# Editing a nanobody against a four-helix bundle

The surface covered by this nanobody belonged to a four-helix bundle protein from Oceanospirillales. It took in a helix near the target's C-terminal end, the tail beyond it, and a neighboring patch formed largely by the N-terminus. Every structure and binding outcome here came from a prediction model, and none was measured in the laboratory.

The target sequence: MRHEQMEVWQRGKRLSVDVYRELHSLRDFGFKDQITRSALSIPSNIAEGFERYTEREKFRFVSIAKGSCGEFATQALIGMEIGYIAEQKGTQWRNEAIQLSRMLGALLNALASGQVKHKS

The starting nanobody, numbered sequentially along its chain: DVQLQESGGGSVQAGGSLTLSCTASGLDVGLYLMGWYRQAPGKERELIATIFLTFLTKYKDSVQGRFIITRDNTGDNTKSTVTLQMNRLKPEDTAVYYCNTKNLETKEETWGQGTRVTVSS

Predicted starting complex, target first:
């Protein structure tokens, strides 16, 4: 599928896998469920956006993915502060989510902007 | 700071082909739109084609189907090479062609020094 060639999707997928593996033994199931859902939402919404036909729908799903980056980054920060997430790992995750958010922001600008659209 | 190296260009007879290349370094490839502009003598600079990532392309109508923009990212996503394959060239394609990068987060642009393309009838 075309989205599988996108770096932002590949990194979002890798982040999600790492979160699931790292938190496998965490016993606070409420926190675990929330943060894994937020991480998974990033690549899932990118994939869904690029299965849509209209630029407006692509924009909508990419916007949701970007919002999930913010949600996940907040949860990673909280997880580090309460001792659920190792500080080195949590810092890596938060930094990755910030970079994914920046890349998704650029993608939203490209989808909405006349900068990538031809003018006759 | 983004650094651009342009190559290609030259002279060709109408109906011929040329390839332009532009390598950008010092960038985060996921944030930068890249493209080509051209300026013929006495005319305003005009956008020819853009590419974001490796697939999100747009073309000026008059070059659609004749020009192909492609982008390849290397160097741990710190370098990007954009290629403009120009086919079925016409005398009206004669211009100086400029590589351009635009940071879609900050809106800052970087321009190449220009590459002359001449198409003889």

In the starting model, the binder's Phe52 lay against the target's Ala106, Leu107 and Ala110, and its Phe55 against the target's Arg2, Met6 and Phe50. The binder's Glu105 formed a salt bridge with the target's Arg102. A script chose the edits, and each mutant was compared with the baseline, meaning the best design up to that point.

## L33F + N103D + L104V

Given L33F + N103D + L104V, the model expected greatly diminished binding. In CDR3, the binder's Leu104 had rested on the target's Ala106 and Ala110, with a backbone hydrogen bond to Asn109. The binder's Leu33 and Asn103 had made no lasting contact. Shorter valine may have fitted the helix poorly, but the mutant could not be placed reliably, and no single edit could be blamed.

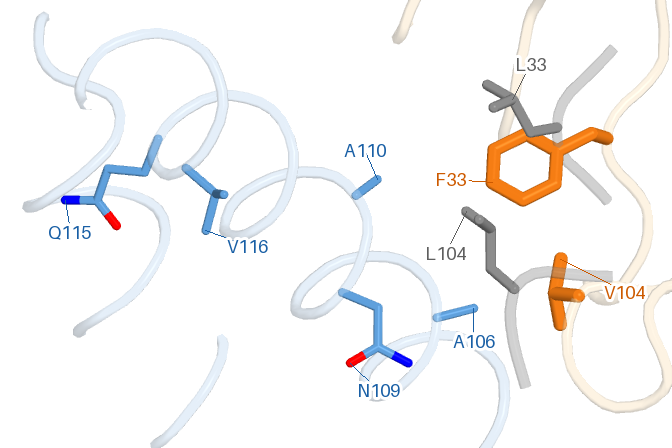
L104V and L33F beside the target's Ala106, Asn109, Ala110, Gln115 and Val116, with old side chains gray, new ones orange and target residues blue. These views use one predicted model apiece and draw its polar contacts as dashes; a bond that most other predictions lack is treated as absent in the text.

## V29T + F52L + Y59E

For the V29T + F52L + Y59E mutant, predicted binding deteriorated sharply, and again no trustworthy pose emerged. The binder's Val29 had only grazed the target's Glu7, and its Tyr59 had no regular partner. That left the ring of Phe52, in CDR2, as the natural suspect, though this mutant could not isolate it.

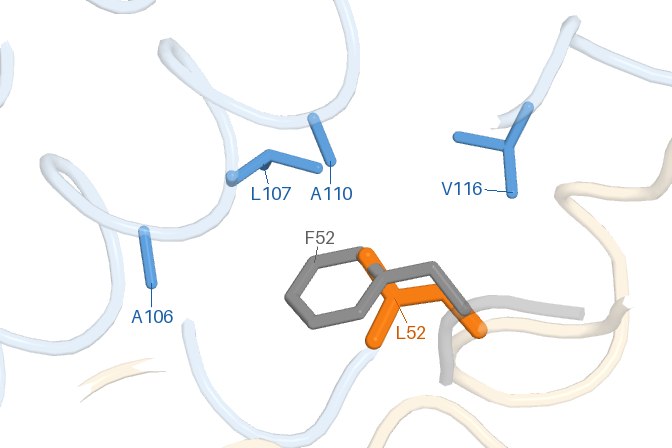
F52L near the target's Ala106, Leu107, Ala110 and Val116.

## G30F

Per the model, binding after G30F moved upward. Glycine at this CDR1 position had hardly reached the target's Met103 and Ala106, whereas phenylalanine leaned on Glu7 and Met103. Elsewhere, the binder's Leu104 gained packing against the target's Asn109, while its framework Asn77 lost a hydrogen bond to Glu7. The ring plausibly filled space that glycine had left empty. This mutant became the baseline.

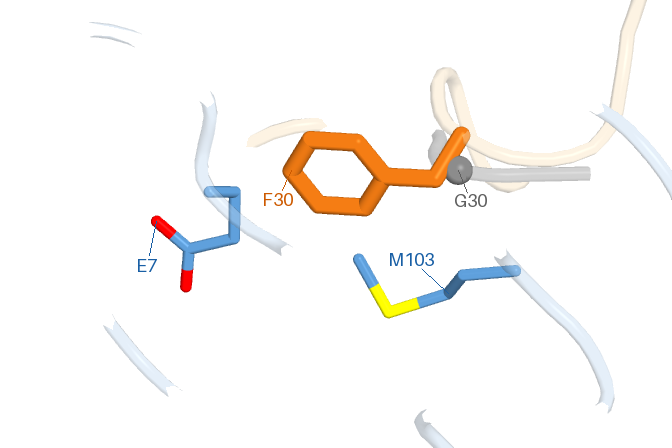
G30F with the target's Glu7 and Met103.

## D28N

Swapped into the baseline, D28N boosted predicted binding. Neither aspartate nor asparagine held a contact with the target from this CDR1 position, so the contacts did not explain the gain. Removing a negative charge might have mattered, but that was conjecture. The edit was kept alongside G30F.

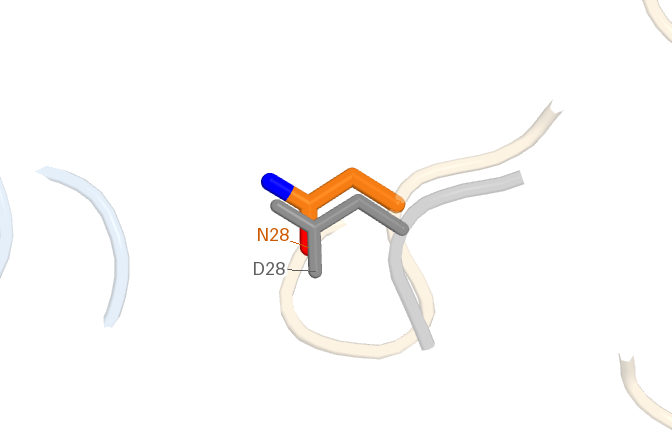
D28N, with no target residue near enough to be drawn.

## L31F

The computed outcome of L31F was no real change in binding. The binder's Leu31, in CDR1, had touched the target's Arg102, and phenylalanine extended that contact to Met103 and Ala106. So broader contact did not automatically make a better design, and the baseline kept its leucine.

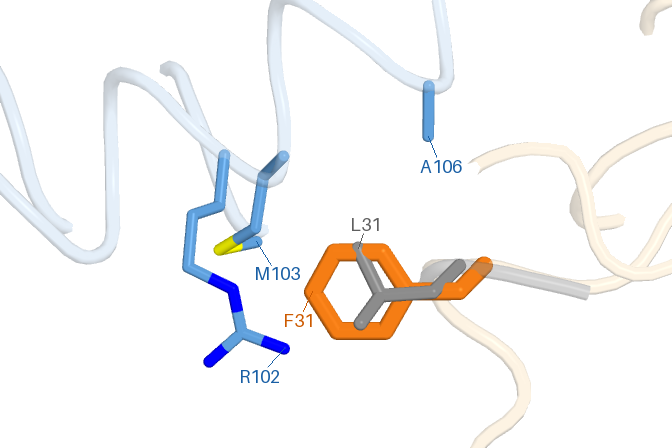
L31F against the target's Arg102, Met103 and Ala106.

## F52L

There was reason to expect that F52L, this time alone, made binding much weaker. Phenylalanine had spanned the target's Ala106, Leu107 and Ala110, but leucine held only Leu107. The nanobody shifted, bringing its Leu56 onto the target's Phe50 and its Lys58 into a hydrogen bond with the backbone of the target's Gly114. Alanines leave a shallow, nonpolar face on a helix, which a flat ring probably covered better than a branched chain. Phe52 stayed.

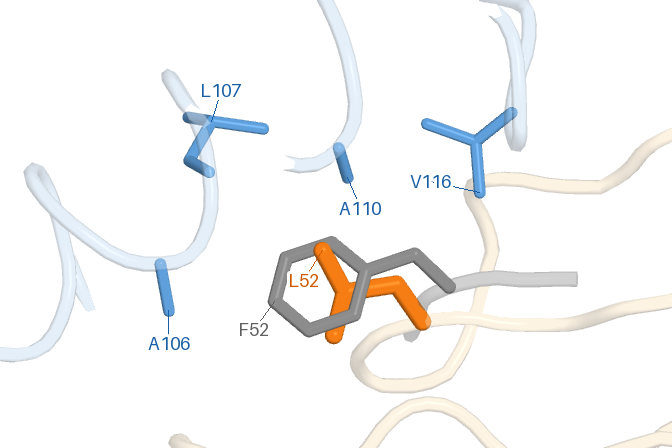
F52L beside the target's Ala106, Leu107, Ala110 and Val116.

## F30H + L31F + T54D

Given F30H + L31F + T54D, the model expected improved binding. The binder's His30 preserved the packing on the target's Glu7 and Met103 and added a hydrogen bond to Glu7, as suits a ring that can donate to a carboxylate. The binder's Asn77 regained its own bond to that glutamate. Phe31 again spread over the target's Arg102, Met103 and Ala106, and Asp54 in CDR2 brushed the target's Arg2, where threonine had made no steady contact.

Since L31F alone had been neutral, histidine was an appealing explanation, but the credit belonged to the combination. All three edits entered the baseline.

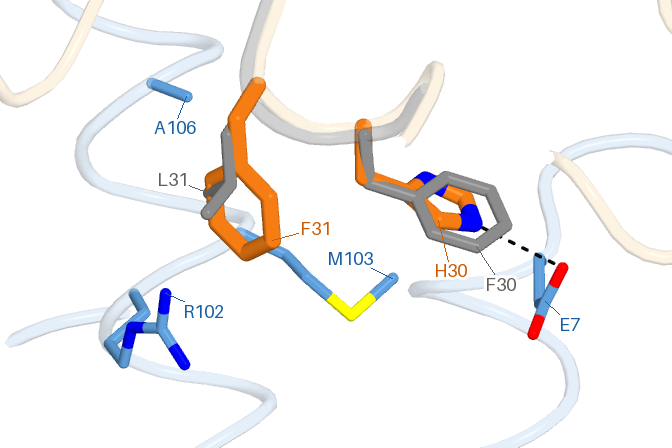
F30H and L31F with the target's Glu7, Arg102, Met103 and Ala106.

## L56I

For the L56I mutant, binding probably persisted unchanged. The binder's Leu56, in CDR2, had sat on the target's Ala110 and Leu111, while isoleucine only skimmed those residues and Leu107. Snug packing here was apparently dispensable. The edit was not adopted.

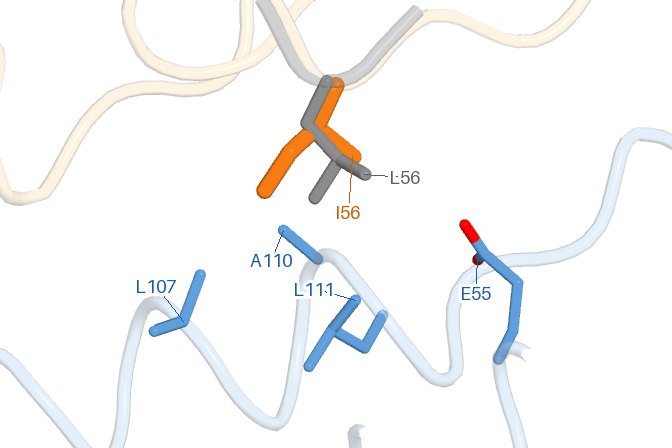
L56I near the target's Glu55, Leu107, Ala110 and Leu111.

## H30I

Per the model, binding after H30I moved steeply downward. Isoleucine still touched the target's Glu7 and Met103, but it could not supply histidine's hydrogen bond. A branched, nonpolar group pressed against a carboxylate may have cost that charge some water while offering nothing in return. His30 remained.

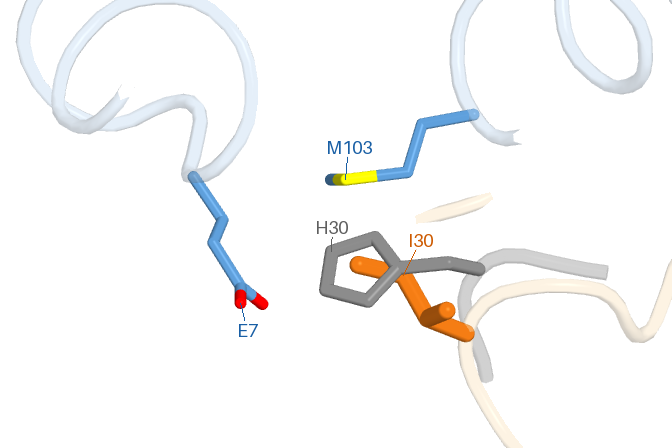
H30I beside the target's Glu7 and Met103.

## F55I + L104F + E105S

Swapped into the baseline, F55I + L104F + E105S badly impaired predicted binding. In CDR2, Ile55 still reached the target's Arg2, Met6 and Phe50. In CDR3, Phe104 retained the packing on the target's Ala106, Asn109 and Ala110 but lost the backbone hydrogen bond to Asn109, and Ser105 gave up the salt bridge to Arg102. The binder moved, and its Leu56 met the target's Phe50 and Leu107. The missing polar links were a plausible cause, though the edits could not be separated, and none was kept.

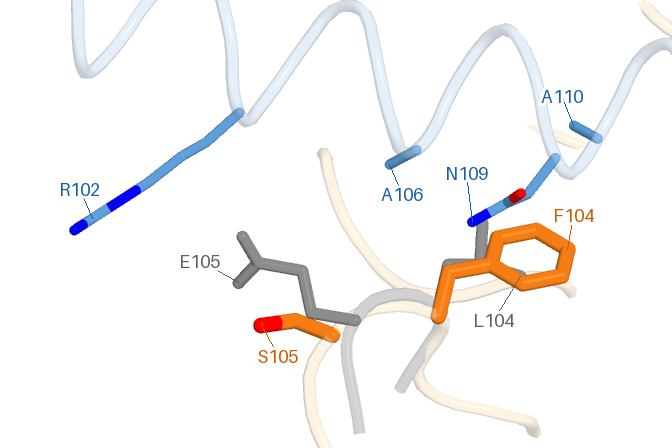
L104F and E105S with the target's Arg102, Ala106, Asn109 and Ala110.

## F31P + F55V + Y59F

The computed outcome of F31P + F55V + Y59F was a large loss of binding, with no dependable placement on the target. The mutant lacked both the ring that had covered the target's Arg102, Met103 and Ala106 and the ring that had covered Arg2, Met6 and Phe50. Proline could also have distorted CDR1, while Tyr59 had no steady contact to lose. The cause stayed unresolved, and the baseline stood.

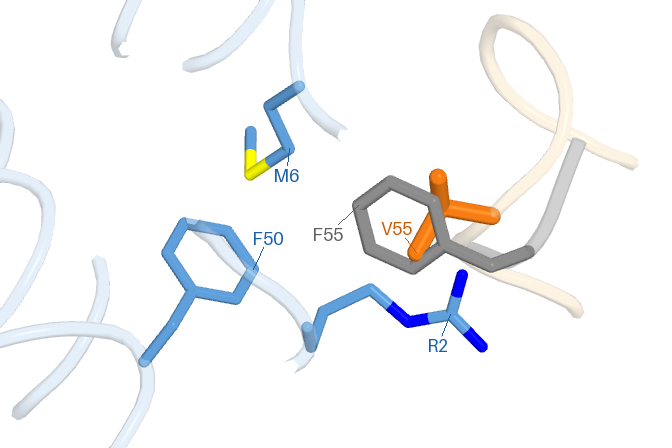
F55V laid onto the earlier design's pose, near the target's Arg2, Met6 and Phe50.

## H30Y + F31V + L53M

There was reason to expect that H30Y + F31V + L53M made binding far weaker. Tyr30 maintained both the hydrogen bond to the target's Glu7 and the packing on Glu7 and Met103. Val31, however, reached only the target's Ala106, and Met53 in CDR2 traded a faint contact with the target's Met6 for one with Met103.

The nanobody settled differently, making new contacts with Gln115 and Val116 in the target's tail. Its Phe55 left the target's Arg2, its Asn77 lost the bond to Glu7, and its Leu104 stopped packing on Asn109. A hydrogen bond at position 30 was evidently not enough to protect this combination, which was set aside.

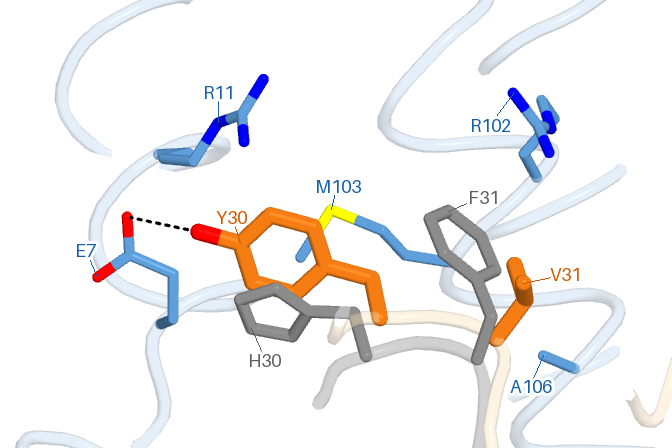
H30Y and F31V among the target's Glu7, Arg11, Arg102, Met103 and Ala106.

## H30G

Given H30G, the model expected diminished binding. Returning to glycine removed the hydrogen bond and packing at the target's Glu7, leaving only glancing contact with Met103 and Ala106. The penalty was milder than with isoleucine, which suggested that an empty space was less harmful here than an ill-suited side chain. Histidine was retained.

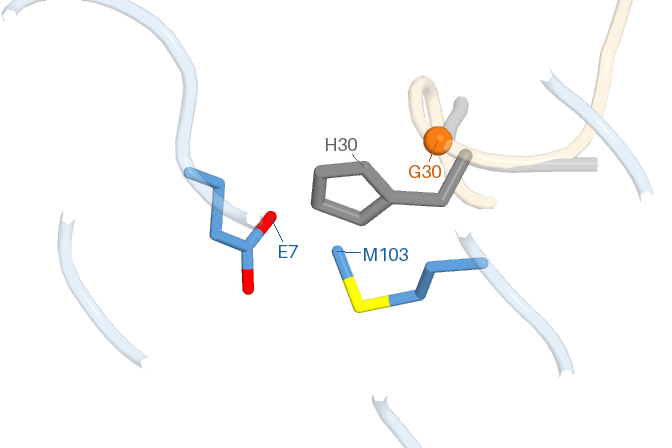
H30G with the target's Glu7 and Met103.

## F52Y

For the F52Y mutant, predicted binding stayed about the same. Tyrosine lost the target's Ala106 but held Leu107 and Ala110. Set beside the large loss with leucine, this suggested that the aromatic ring mattered and that a hydroxyl could be accommodated. The baseline kept phenylalanine.

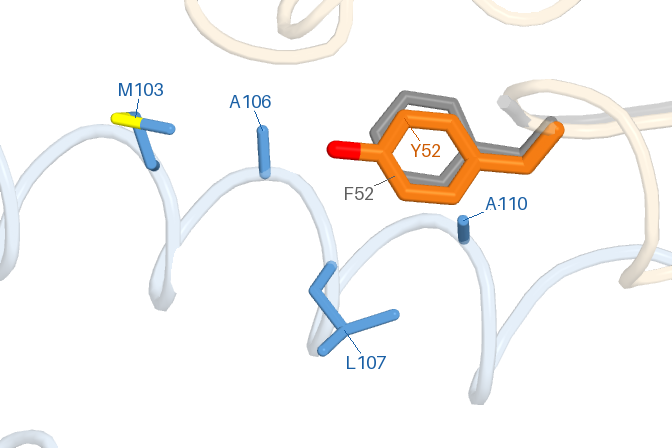
F52Y near the target's Met103, Ala106, Leu107 and Ala110.

## F52G + L53I + F55L

Per the model, binding after F52G + L53I + F55L moved far downward, and no convincing pose was found. Both phenylalanines of CDR2 were gone, and the binder's Leu53, which had grazed the target's Met6, was altered too. Since even leucine had served poorly at position 52, glycine there might have been enough to account for the loss. The mutant was dropped.

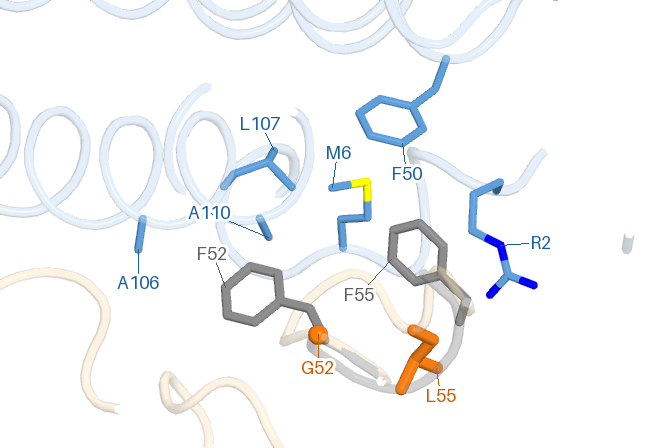
F55L and F52G laid onto the earlier design's pose, with the target's Arg2, Met6, Phe50, Ala106, Leu107 and Ala110.

## L53T

Swapped into the baseline, L53T impaired predicted binding. Threonine lost the light touch on the target's Met6, and the pose shifted. So slight a contact hardly explained the result, and leucine may instead have helped to shape CDR2. Leu53 stayed.

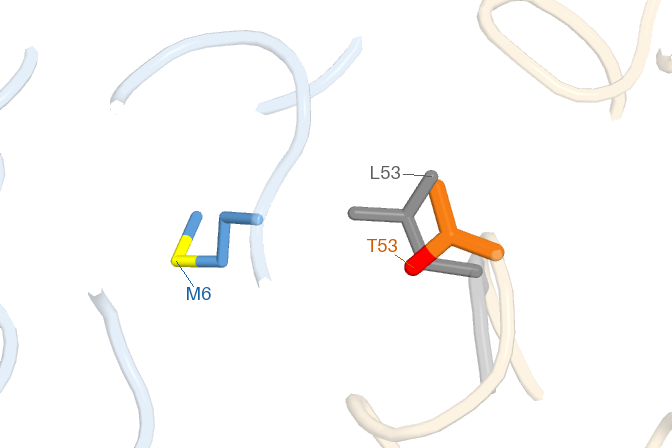
L53T beside the target's Met6.

## L56V

The computed outcome of L56V was no real change in binding. Although the binder moved, valine rested on the target's Ala110 and Leu111, as leucine had. Like isoleucine, it pointed to a position that accepted several aliphatic shapes. The baseline was left as it was.

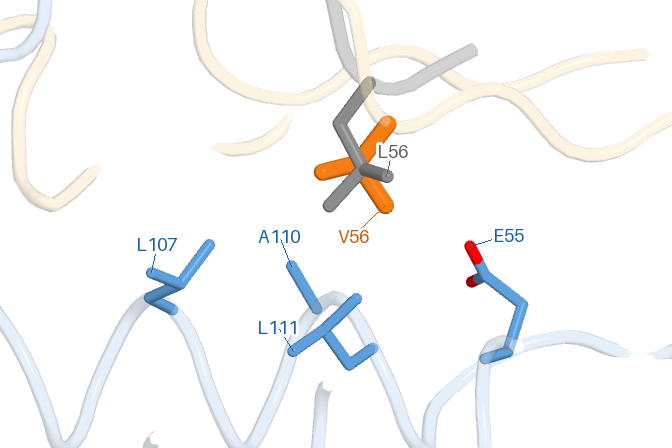
L56V near the target's Glu55, Leu107, Ala110 and Leu111.

## Y59W

There was reason to expect that Y59W made binding neither stronger nor weaker. Neither ring engaged the target steadily from this CDR2 position, so the added bulk presumably had little to help or hinder. The edit was not carried forward.

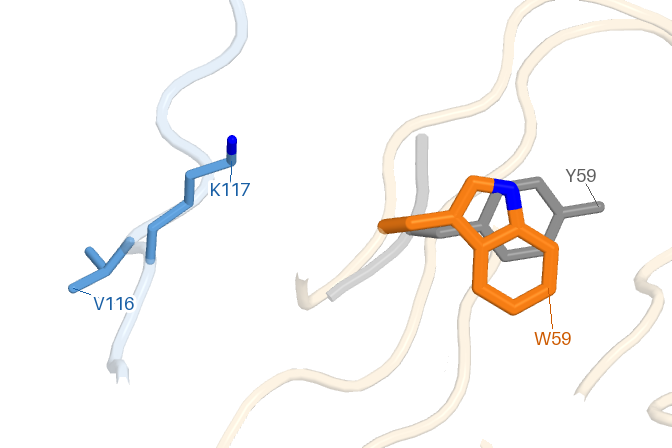
Y59W with the target's Val116 and Lys117.

## What the predictions favored

The best design overall carried D28N + G30H + L31F + T54D relative to the start. It was predicted to bind far better than the starting nanobody, and its interface was modelled with confidence.

The final sequence: DVQLQESGGGSVQAGGSLTLSCTASGLNVHFYLMGWYRQAPGKERELIATIFLDFLTKYKDSVQGRFIITRDNTGDNTKSTVTLQMNRLKPEDTAVYYCNTKNLETKEETWGQGTRVTVSS

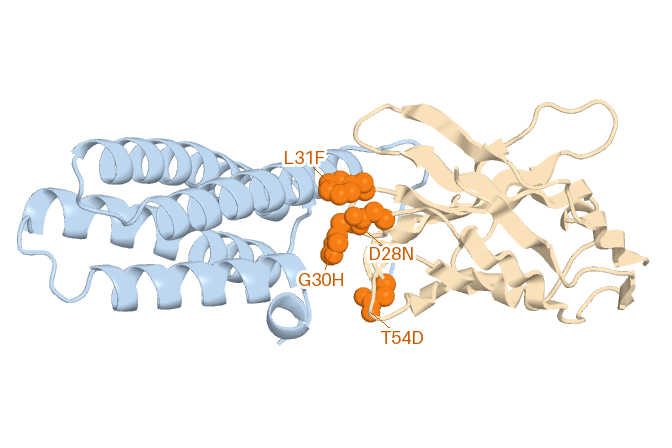
The whole final complex, with the target pale blue, the binder pale orange and side chains that differ from the start as orange spheres.

The predictions favored an aromatic ring at binder position 52, over the target's Leu107 and Ala110. At position 30 they favored histidine, which could both pack against the target's Met103 and hydrogen-bond to Glu7. Leucine or phenylalanine served at 31, and leucine, isoleucine or valine at 56. Asparagine was preferred to aspartate at 28, for reasons the contacts did not reveal.

The rest of the modelled interface relied on the binder's Phe55 against the target's Arg2, Met6 and Phe50, its Leu104 along the helix at Asn109, and its Glu105 paired with Arg102. Replacements at these binder positions appeared only in combinations that fared poorly, so keeping them was prudent, though their individual worth was untested. Further support came from the binder's Asn77 at the target's Glu7, its Leu47 at Val116, and its Lys58 at Glu55, Ser113 and Val116.

The changes to avoid, according to the predictions, were leucine at 52, isoleucine or glycine at 30, and threonine at 53. Every mutant that removed a ring from position 52 or 55 was predicted to bind much worse.